The target is a nuclear transport factor 2 family protein from Actinomycetes. The binding site consists largely of loops, where acidic side chains lie among prolines and aromatic rings.

Target sequence: MDAVQVVTALETRMQARDWDAVAALVHPEAVIEWPRTGETFLGPAYVAMNRDYPEGWSITVRDVVGAGDRAATDLEVTQEGVDGVYVAAGFWTVRDGQVVAAREYWSGPDLDEAPEWRAPYTSEGERL

Starting minibinder, 67 residues: MDYEERRKFNKAVIQKVKAFEAEHGESFKPLTQAELQDVIFAANRLVQGGLTEEEALEAVQEYLESR

Modelled complex:
Amino acid sequence: MDAVQVVTALETRMQARDWDAVAALVHPEAVIEWPRTGETFLGPAYVAMNRDYPEGWSITVRDVVGAGDRAATDLEVTQEGVDGVYVAAGFWTVRDGQVVAAREYWSGPDLDEAPEWRAPYTSEGERL
Amino acid sequence: MDYEERRKFNKAVIQKVKAFEAEHGESFKPLTQAELQDVIFAANRLVQGGLTEEEALEAVQEYLESR
Repeated sequence: MDAVQVVTALETRMQARDWDAVAALVHPEAVIEWPRTGETFLGPAYVAMNRDYPEGWSITVRDVVGAGDRAATDLEVTQEGVDGVYVAAGFWTVRDGQVVAAREYWSGPDLDEAPEWRAPYTSEGERL
Repeated sequence: MDYEERRKFNKAVIQKVKAFEAEHGESFKPLTQAELQDVIFAANRLVQGGLTEEEALEAVQEYLESR
């Protein structure tokens, strides 16, 4: 699978809560960054953090573009009971059918602060 | 709890926080999104630890009152 196919499958599987199938698309040494809060996650922790994320969220993939081993995503996320929508521009690197790196730029109201519950999932909050 | 029950419980936590904020208006600083997520996460931990959903919602109310 190329990067567009891998990342499209990743988001589809995540929305379905198929966590084993999500994990299969994420390299164990992957590095996923959230620049807005300065959080960094290793691959297994990124999967676990999303699995443990307070439920009620829904992902809509608005667009995926790319070629070869690189893709960019335009995601929309909502949470039941919370007004507004959150969006993310993601930049993904894929190798051998697995995500090996990503930067996800989240946008939405009141997102500058990372909640404390995520701290155990981070690789100590280093920025790139 | 299964996915549907977790989703409904989390919505109930969010609604309790929003109702408290509305009732107390200017005297209560609304929770940030991060603070709201921490409250939801903690409430889920209480249920996983053996509290009923009602008991966990009461704990949320007490937290908000003490804040």

All structures, and all gains or losses in binding, are computed rather than measured. Mutations are always in the binder, and target residues are identified as such.

In round 1, what does p.Gln37Leu/p.Asp38Trp do in helix 2?

Prediction: Computed binding is greatly reduced. Gln37 normally hydrogen-bonds to target Tyr53 and Trp117, and Asp38 to the backbone of target Glu116 and Trp117. The variant cannot be placed reliably, plausibly because hydrophobic replacements cannot reproduce these bonds.

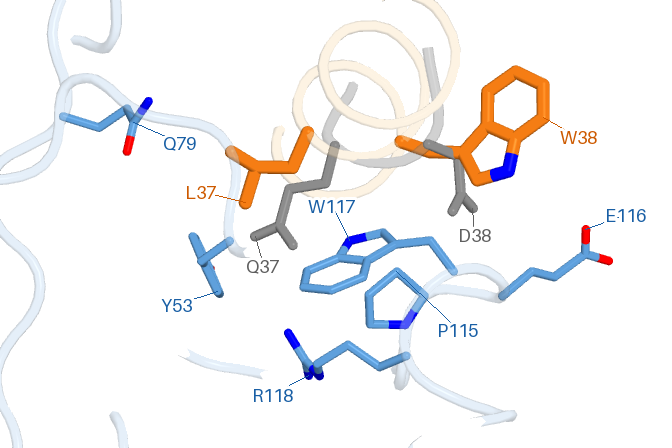
Mutations p.Gln37Leu/p.Asp38Trp, with old side chains gray, new ones orange, and target residues including Tyr53, Glu116 and Trp117 blue. These views use one predicted model apiece and draw its polar contacts as dashes; the text counts only contacts that most of the models share.

Round 2 puts a ring on helix 2 with p.Ile40Phe. How does it fare?

Prediction: It is inferior by the score. Both side chains rest against target Pro54, so the contacts leave the drop unexplained; the ring may simply fit less well.

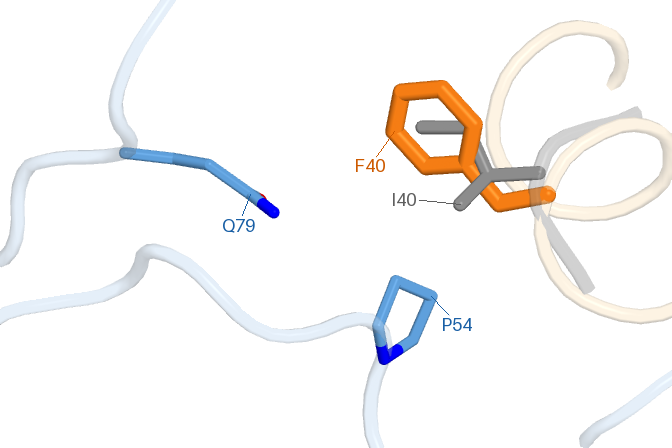
Mutation p.Ile40Phe beside target Pro54 and Gln79.

What follows from p.Ala34Ser/p.Phe41Val, on the same helix, in round 3?

Prediction: Modelled binding is essentially unchanged, and the pair is not kept. Ser34 retains alanine's contact with target Pro115 and hydrogen-bonds to the backbone of target Glu113. Val41, like phenylalanine, meets target Pro54 and Trp117.

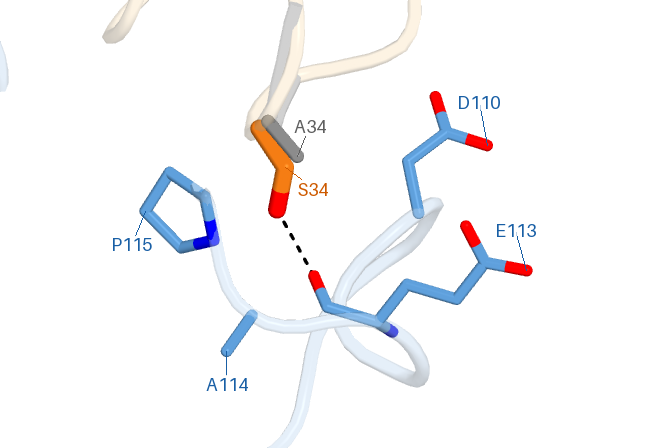
Mutation p.Ala34Ser with target Glu113 and Pro115.

How does round 4's p.Tyr3Glu/p.Gln37Glu compare?

Prediction: The calculation strongly disfavors it. Tyr3, in helix 1, originally lies against target Arg17 and Glu55, but the variant has no dependable bound arrangement. Glu37 lacks glutamine's hydrogen-bond donor and brings negative charge to an acidic site, though either mutation could be responsible.

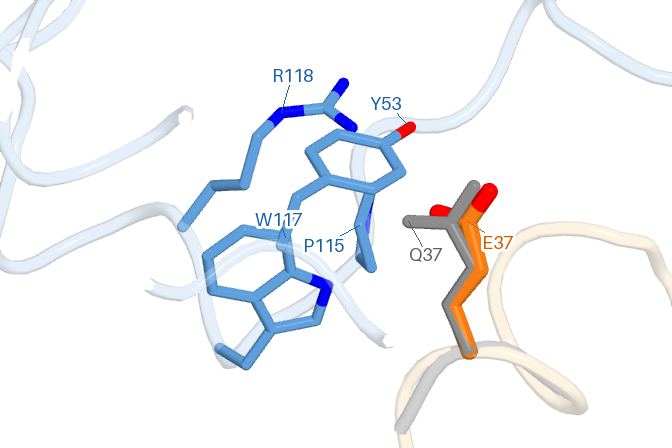
Mutation p.Gln37Glu, overlaid on the earlier pose, near target Tyr53 and Trp117.

What happens when round 5 makes p.Lys11Leu in helix 1?

Prediction: Predicted binding is improved, and Leu11 enters the working design. Lysine only grazes target Glu80, whereas leucine settles against it, probably using the nonpolar stem of that acidic side chain.

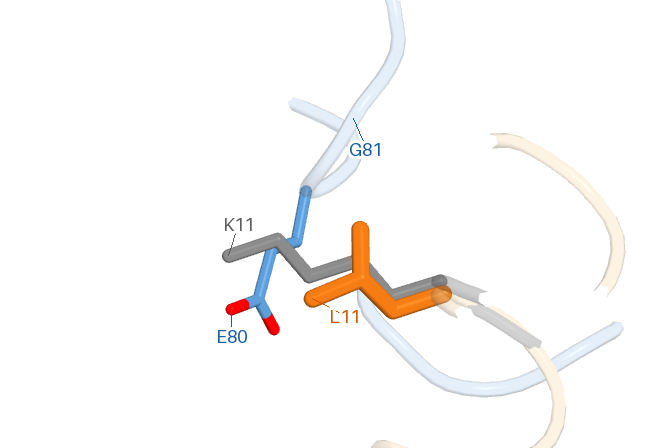
Mutation p.Lys11Leu beside target Glu80 and Gly81.

Where does p.Leu11His/p.Asp38Arg lead in round 6?

Prediction: It is far inferior to the working design by the score, and no credible complex emerges. The pair removes leucine's packing on target Glu80, and arginine cannot accept backbone hydrogen bonds as Asp38 can. Both may contribute.

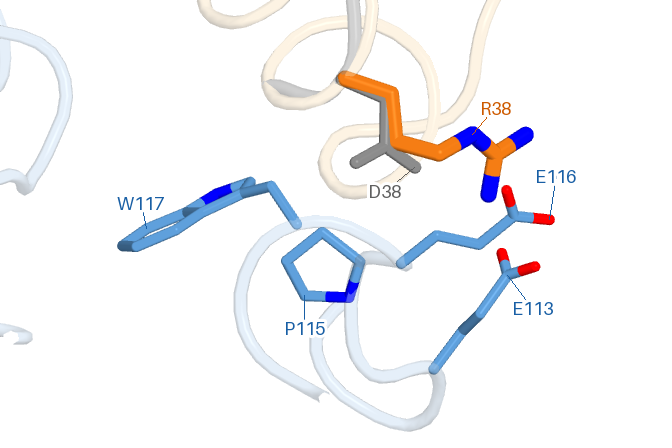
Mutation p.Asp38Arg, overlaid on the earlier pose, near target Glu116 and Trp117.

Round 7 alters helices 2 and 3 with p.Arg45Lys/p.Glu62Lys. What is the effect?

Prediction: The pair is expected to enhance affinity and is carried forward. Neither position steadily touches the target before or after, so contacts offer no explanation. A more positive net charge might suit the acidic target.

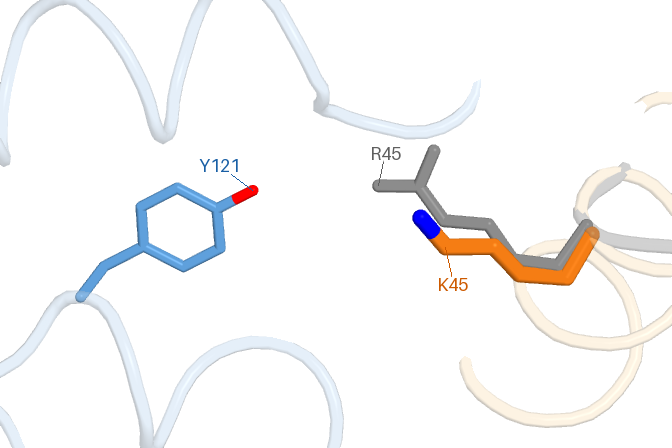
Mutation p.Arg45Lys with target Tyr121.

What comes of p.Arg7His/p.Leu31Lys, in helix 1 and the following loop, in round 8?

Prediction: Computed binding falls sharply. Arg7's salt bridge to target Glu80 gives way to a histidine hydrogen bond and packing, while Lys31 loses leucine's faint contact with target Asp110. Elsewhere, Lys18 gains a backbone partner in target Gly81, but Ile14 leaves target Val82 and Gln33 loses its bond to target Asp110. The missing charge pair is one possible cause.

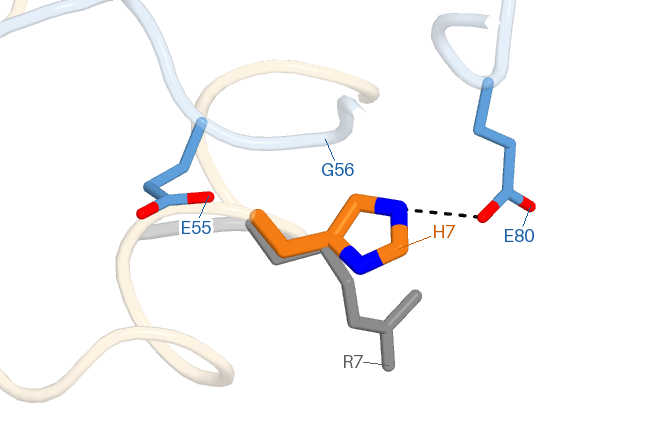
Mutation p.Arg7His with target Gly56 and Glu80.

How does the loop mutation p.Thr32Gly perform in round 9?

Prediction: It is about level by the score, and Thr32 stays. Threonine's hydrogen bond to target Glu113 disappears and glycine merely brushes target Asp110, suggesting that the bond is dispensable.

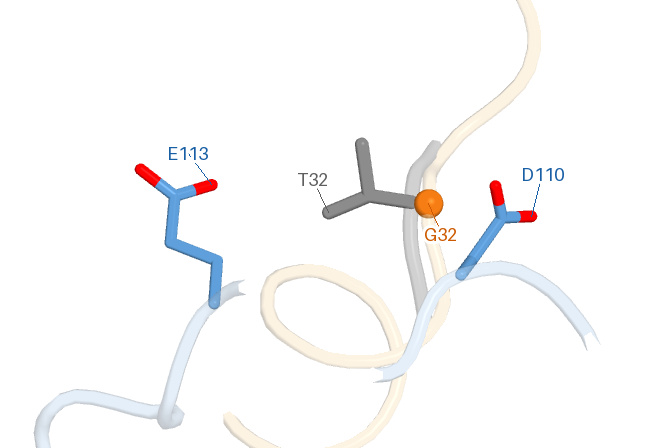
Mutation p.Thr32Gly near target Asp110 and Glu113.

What does round 10 yield with p.Asn10Phe/p.Gln37Leu?

Prediction: The pair is expected to reduce affinity greatly. Asn10, in helix 1, gives up its bond to the backbone of target Glu55, and Gln37 its bonds to target Tyr53 and Trp117. Both replacements pack around target Pro54, apparently a poor substitute. Arg6 and Gln33 also lose contacts.

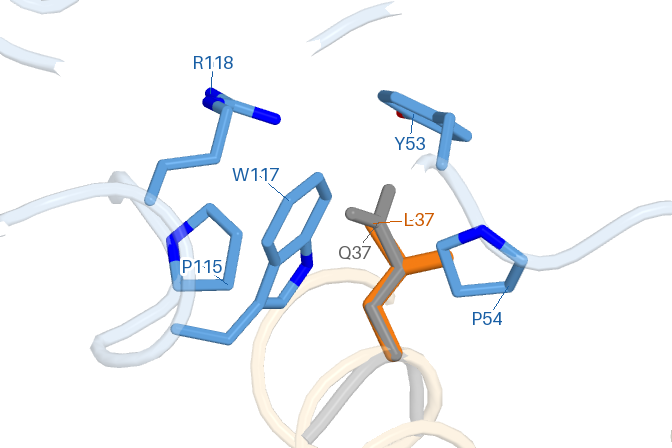
Mutation p.Gln37Leu among target Tyr53, Pro54, Pro115 and Trp117.

Round 11 shortens side chains with p.Asp38Ala/p.Ile40Val. What results?

Prediction: Modelled binding is much reduced, leaving the binder's placement uncertain. Alanine cannot make Asp38's bonds to the target backbone, and valine offers target Pro54 less surface than isoleucine. Their effects cannot be separated.

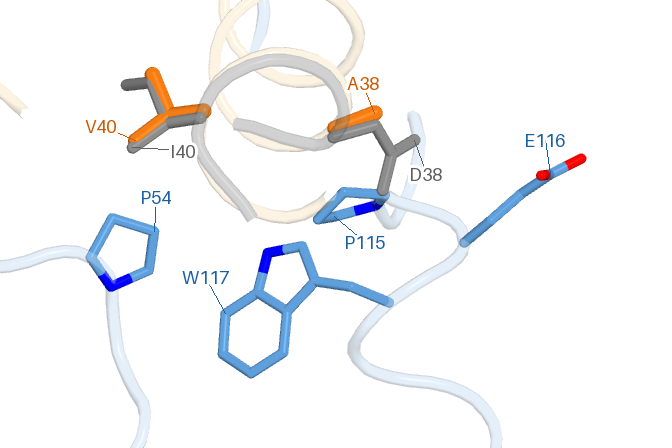
Mutations p.Asp38Ala/p.Ile40Val with target Pro54, Glu116 and Trp117.

And p.Tyr3Asp/p.Asp38Tyr in round 12?

Prediction: This is heavily disfavored by the calculation, with no trustworthy pose. Possible causes are the loss of Tyr3's packing on target Arg17 and Glu55, and a bulky ring where Asp38 meets the target backbone.

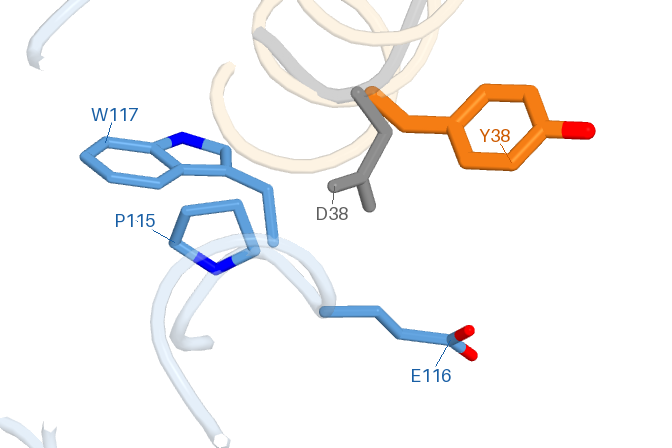
Mutation p.Asp38Tyr, overlaid on the earlier pose, near target Pro115, Glu116 and Trp117.

How does p.Asp38Pro/p.Ile40Val rank in round 13?

Prediction: It is far inferior by the score, and its contacts cannot be assigned. Proline removes the carboxylate that bonds to target Glu116 and Trp117 and may distort helix 2, while valine again trims the side chain facing target Pro54.

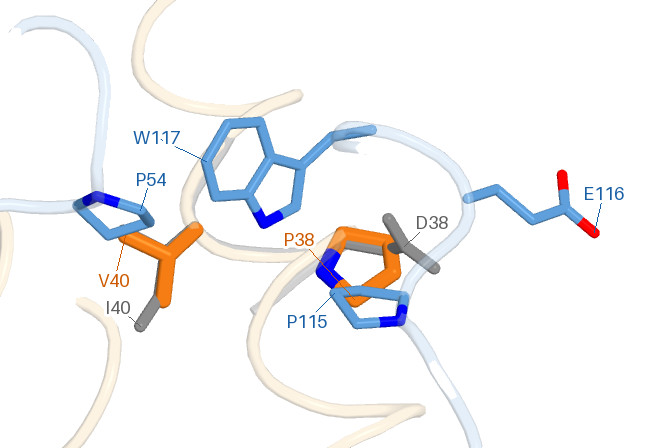
Mutations p.Asp38Pro/p.Ile40Val, overlaid on the earlier pose, near target Pro54, Glu116 and Trp117.

What does p.Leu11Lys/p.Gln33His bring in round 14?

Prediction: Predicted binding is roughly preserved, and the working design stands. Lys11 loses leucine's contact with target Glu80. His33, in helix 2, keeps glutamine's hydrogen bonds and adds packing against target Tyr86 and Leu111, while Gln37 trades target Tyr53 for target Gln79 and Lys18 pairs with target Asp83. Gains may offset losses.

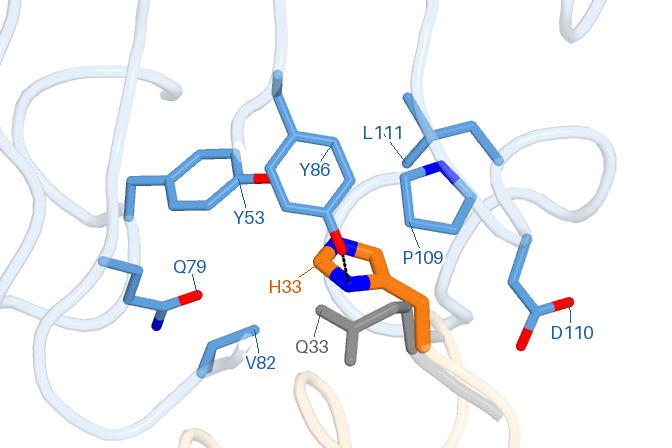
Mutation p.Gln33His with target Tyr86, Asp110 and Leu111.

Round 15 adds positive charge through p.Asn10Lys. How does it do?

Prediction: A large reduction in affinity is expected. Lysine keeps the bond to target Glu55's backbone and adds one to target Glu80's, and Arg6 gains a salt bridge. However, Tyr3, Ile14 and Gln33 lose contacts with target Arg17, Val82 and Tyr86, respectively. The longer side chain may unsettle the wider fit.

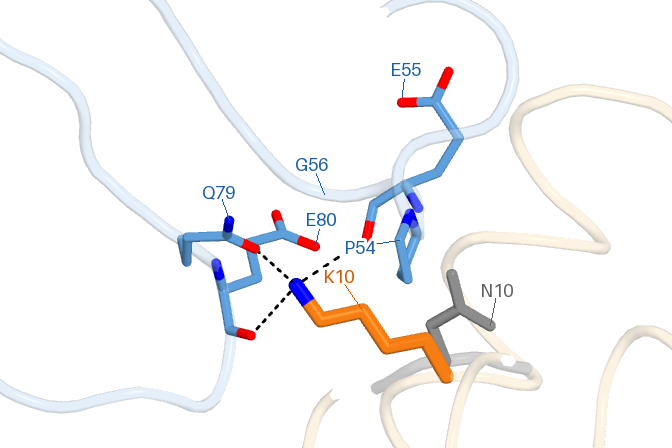
Mutation p.Asn10Lys with target Glu55 and Glu80.

What is the outcome of p.Tyr3Asp/p.Phe41Asn in round 16?

Prediction: Computed binding is reduced, and the binder sits differently. Asp3 lacks tyrosine's contacts with target Arg17 and Glu55. Phenylalanine's packing on target Trp117 is replaced by asparagine's glancing touch on target Glu116. One or both rings may help orient the binder.

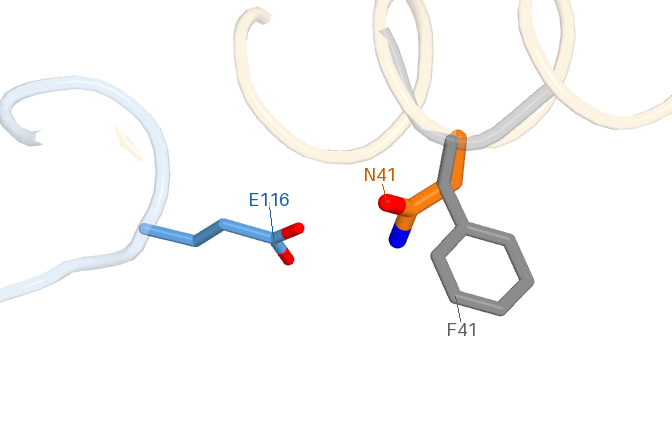
Mutation p.Phe41Asn near target Glu116, with the old binder overlaid on the new pose.

In round 17, what does p.Gln33Asn/p.Asn44Thr do in helix 2?

Prediction: The calculation favors it, and both mutations are kept. Asn33 drops the hydrogen bond to target Tyr86 but still holds target Asp110 through packing and its own backbone. Position 44 has no lasting contact in either form. Arg6 gains bonds to the backbone of target Arg51 and Asp52, so the benefit may be indirect.

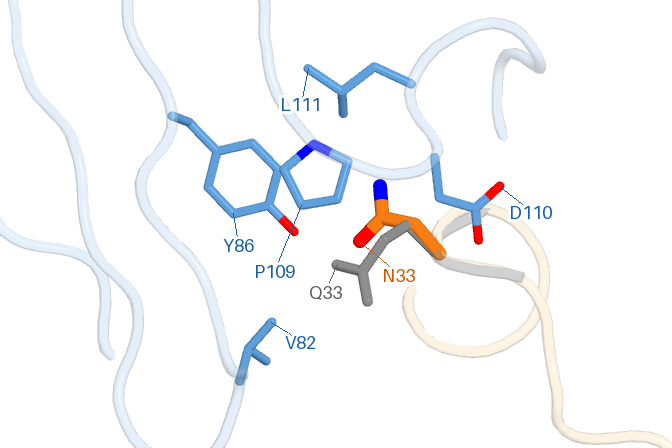
Mutation p.Gln33Asn with target Tyr86 and Asp110.

Which design ranks highest overall?

It carries p.Lys11Leu/p.Gln33Asn/p.Asn44Thr/p.Arg45Lys/p.Glu62Lys, is far superior to the start by the score, and has a confidently modelled interface.

Final sequence: MDYEERRKFNLAVIQKVKAFEAEHGESFKPLTNAELQDVIFAATKLVQGGLTEEEALEAVQKYLESR

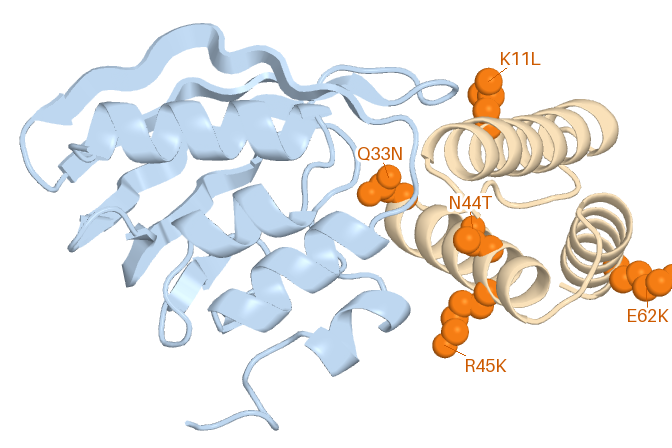
The final complex, with the target pale blue, the binder pale orange, and side chains that differ from the start as orange spheres.

What does this target want from a binder?

On helix 2, the predictions favor a polar center with nonpolar flanks. Gln37 bonds to target Tyr53 and Trp117, and Asp38 to the backbone of target Glu116 and Trp117. Every variant altering either ranks far lower, although each carries a second mutation. Beside them, isoleucine is preferred to phenylalanine at 40, and position 41 appears to suit a hydrophobic residue, with valine tolerated alongside Ser34.

On helix 1, they favor compact Asn10 against target Glu55's backbone and Leu11 against target Glu80. Paired mutations also support keeping aromatic Tyr3 and positively charged Arg7. Positions 32 to 34 accept some variety, and Lys45 with Lys62 is favored away from the interface.

The predictions argue against trading the central hydrogen bonds for hydrophobic bulk, placing acids at position 3, or putting lysine at position 10, however acidic the site.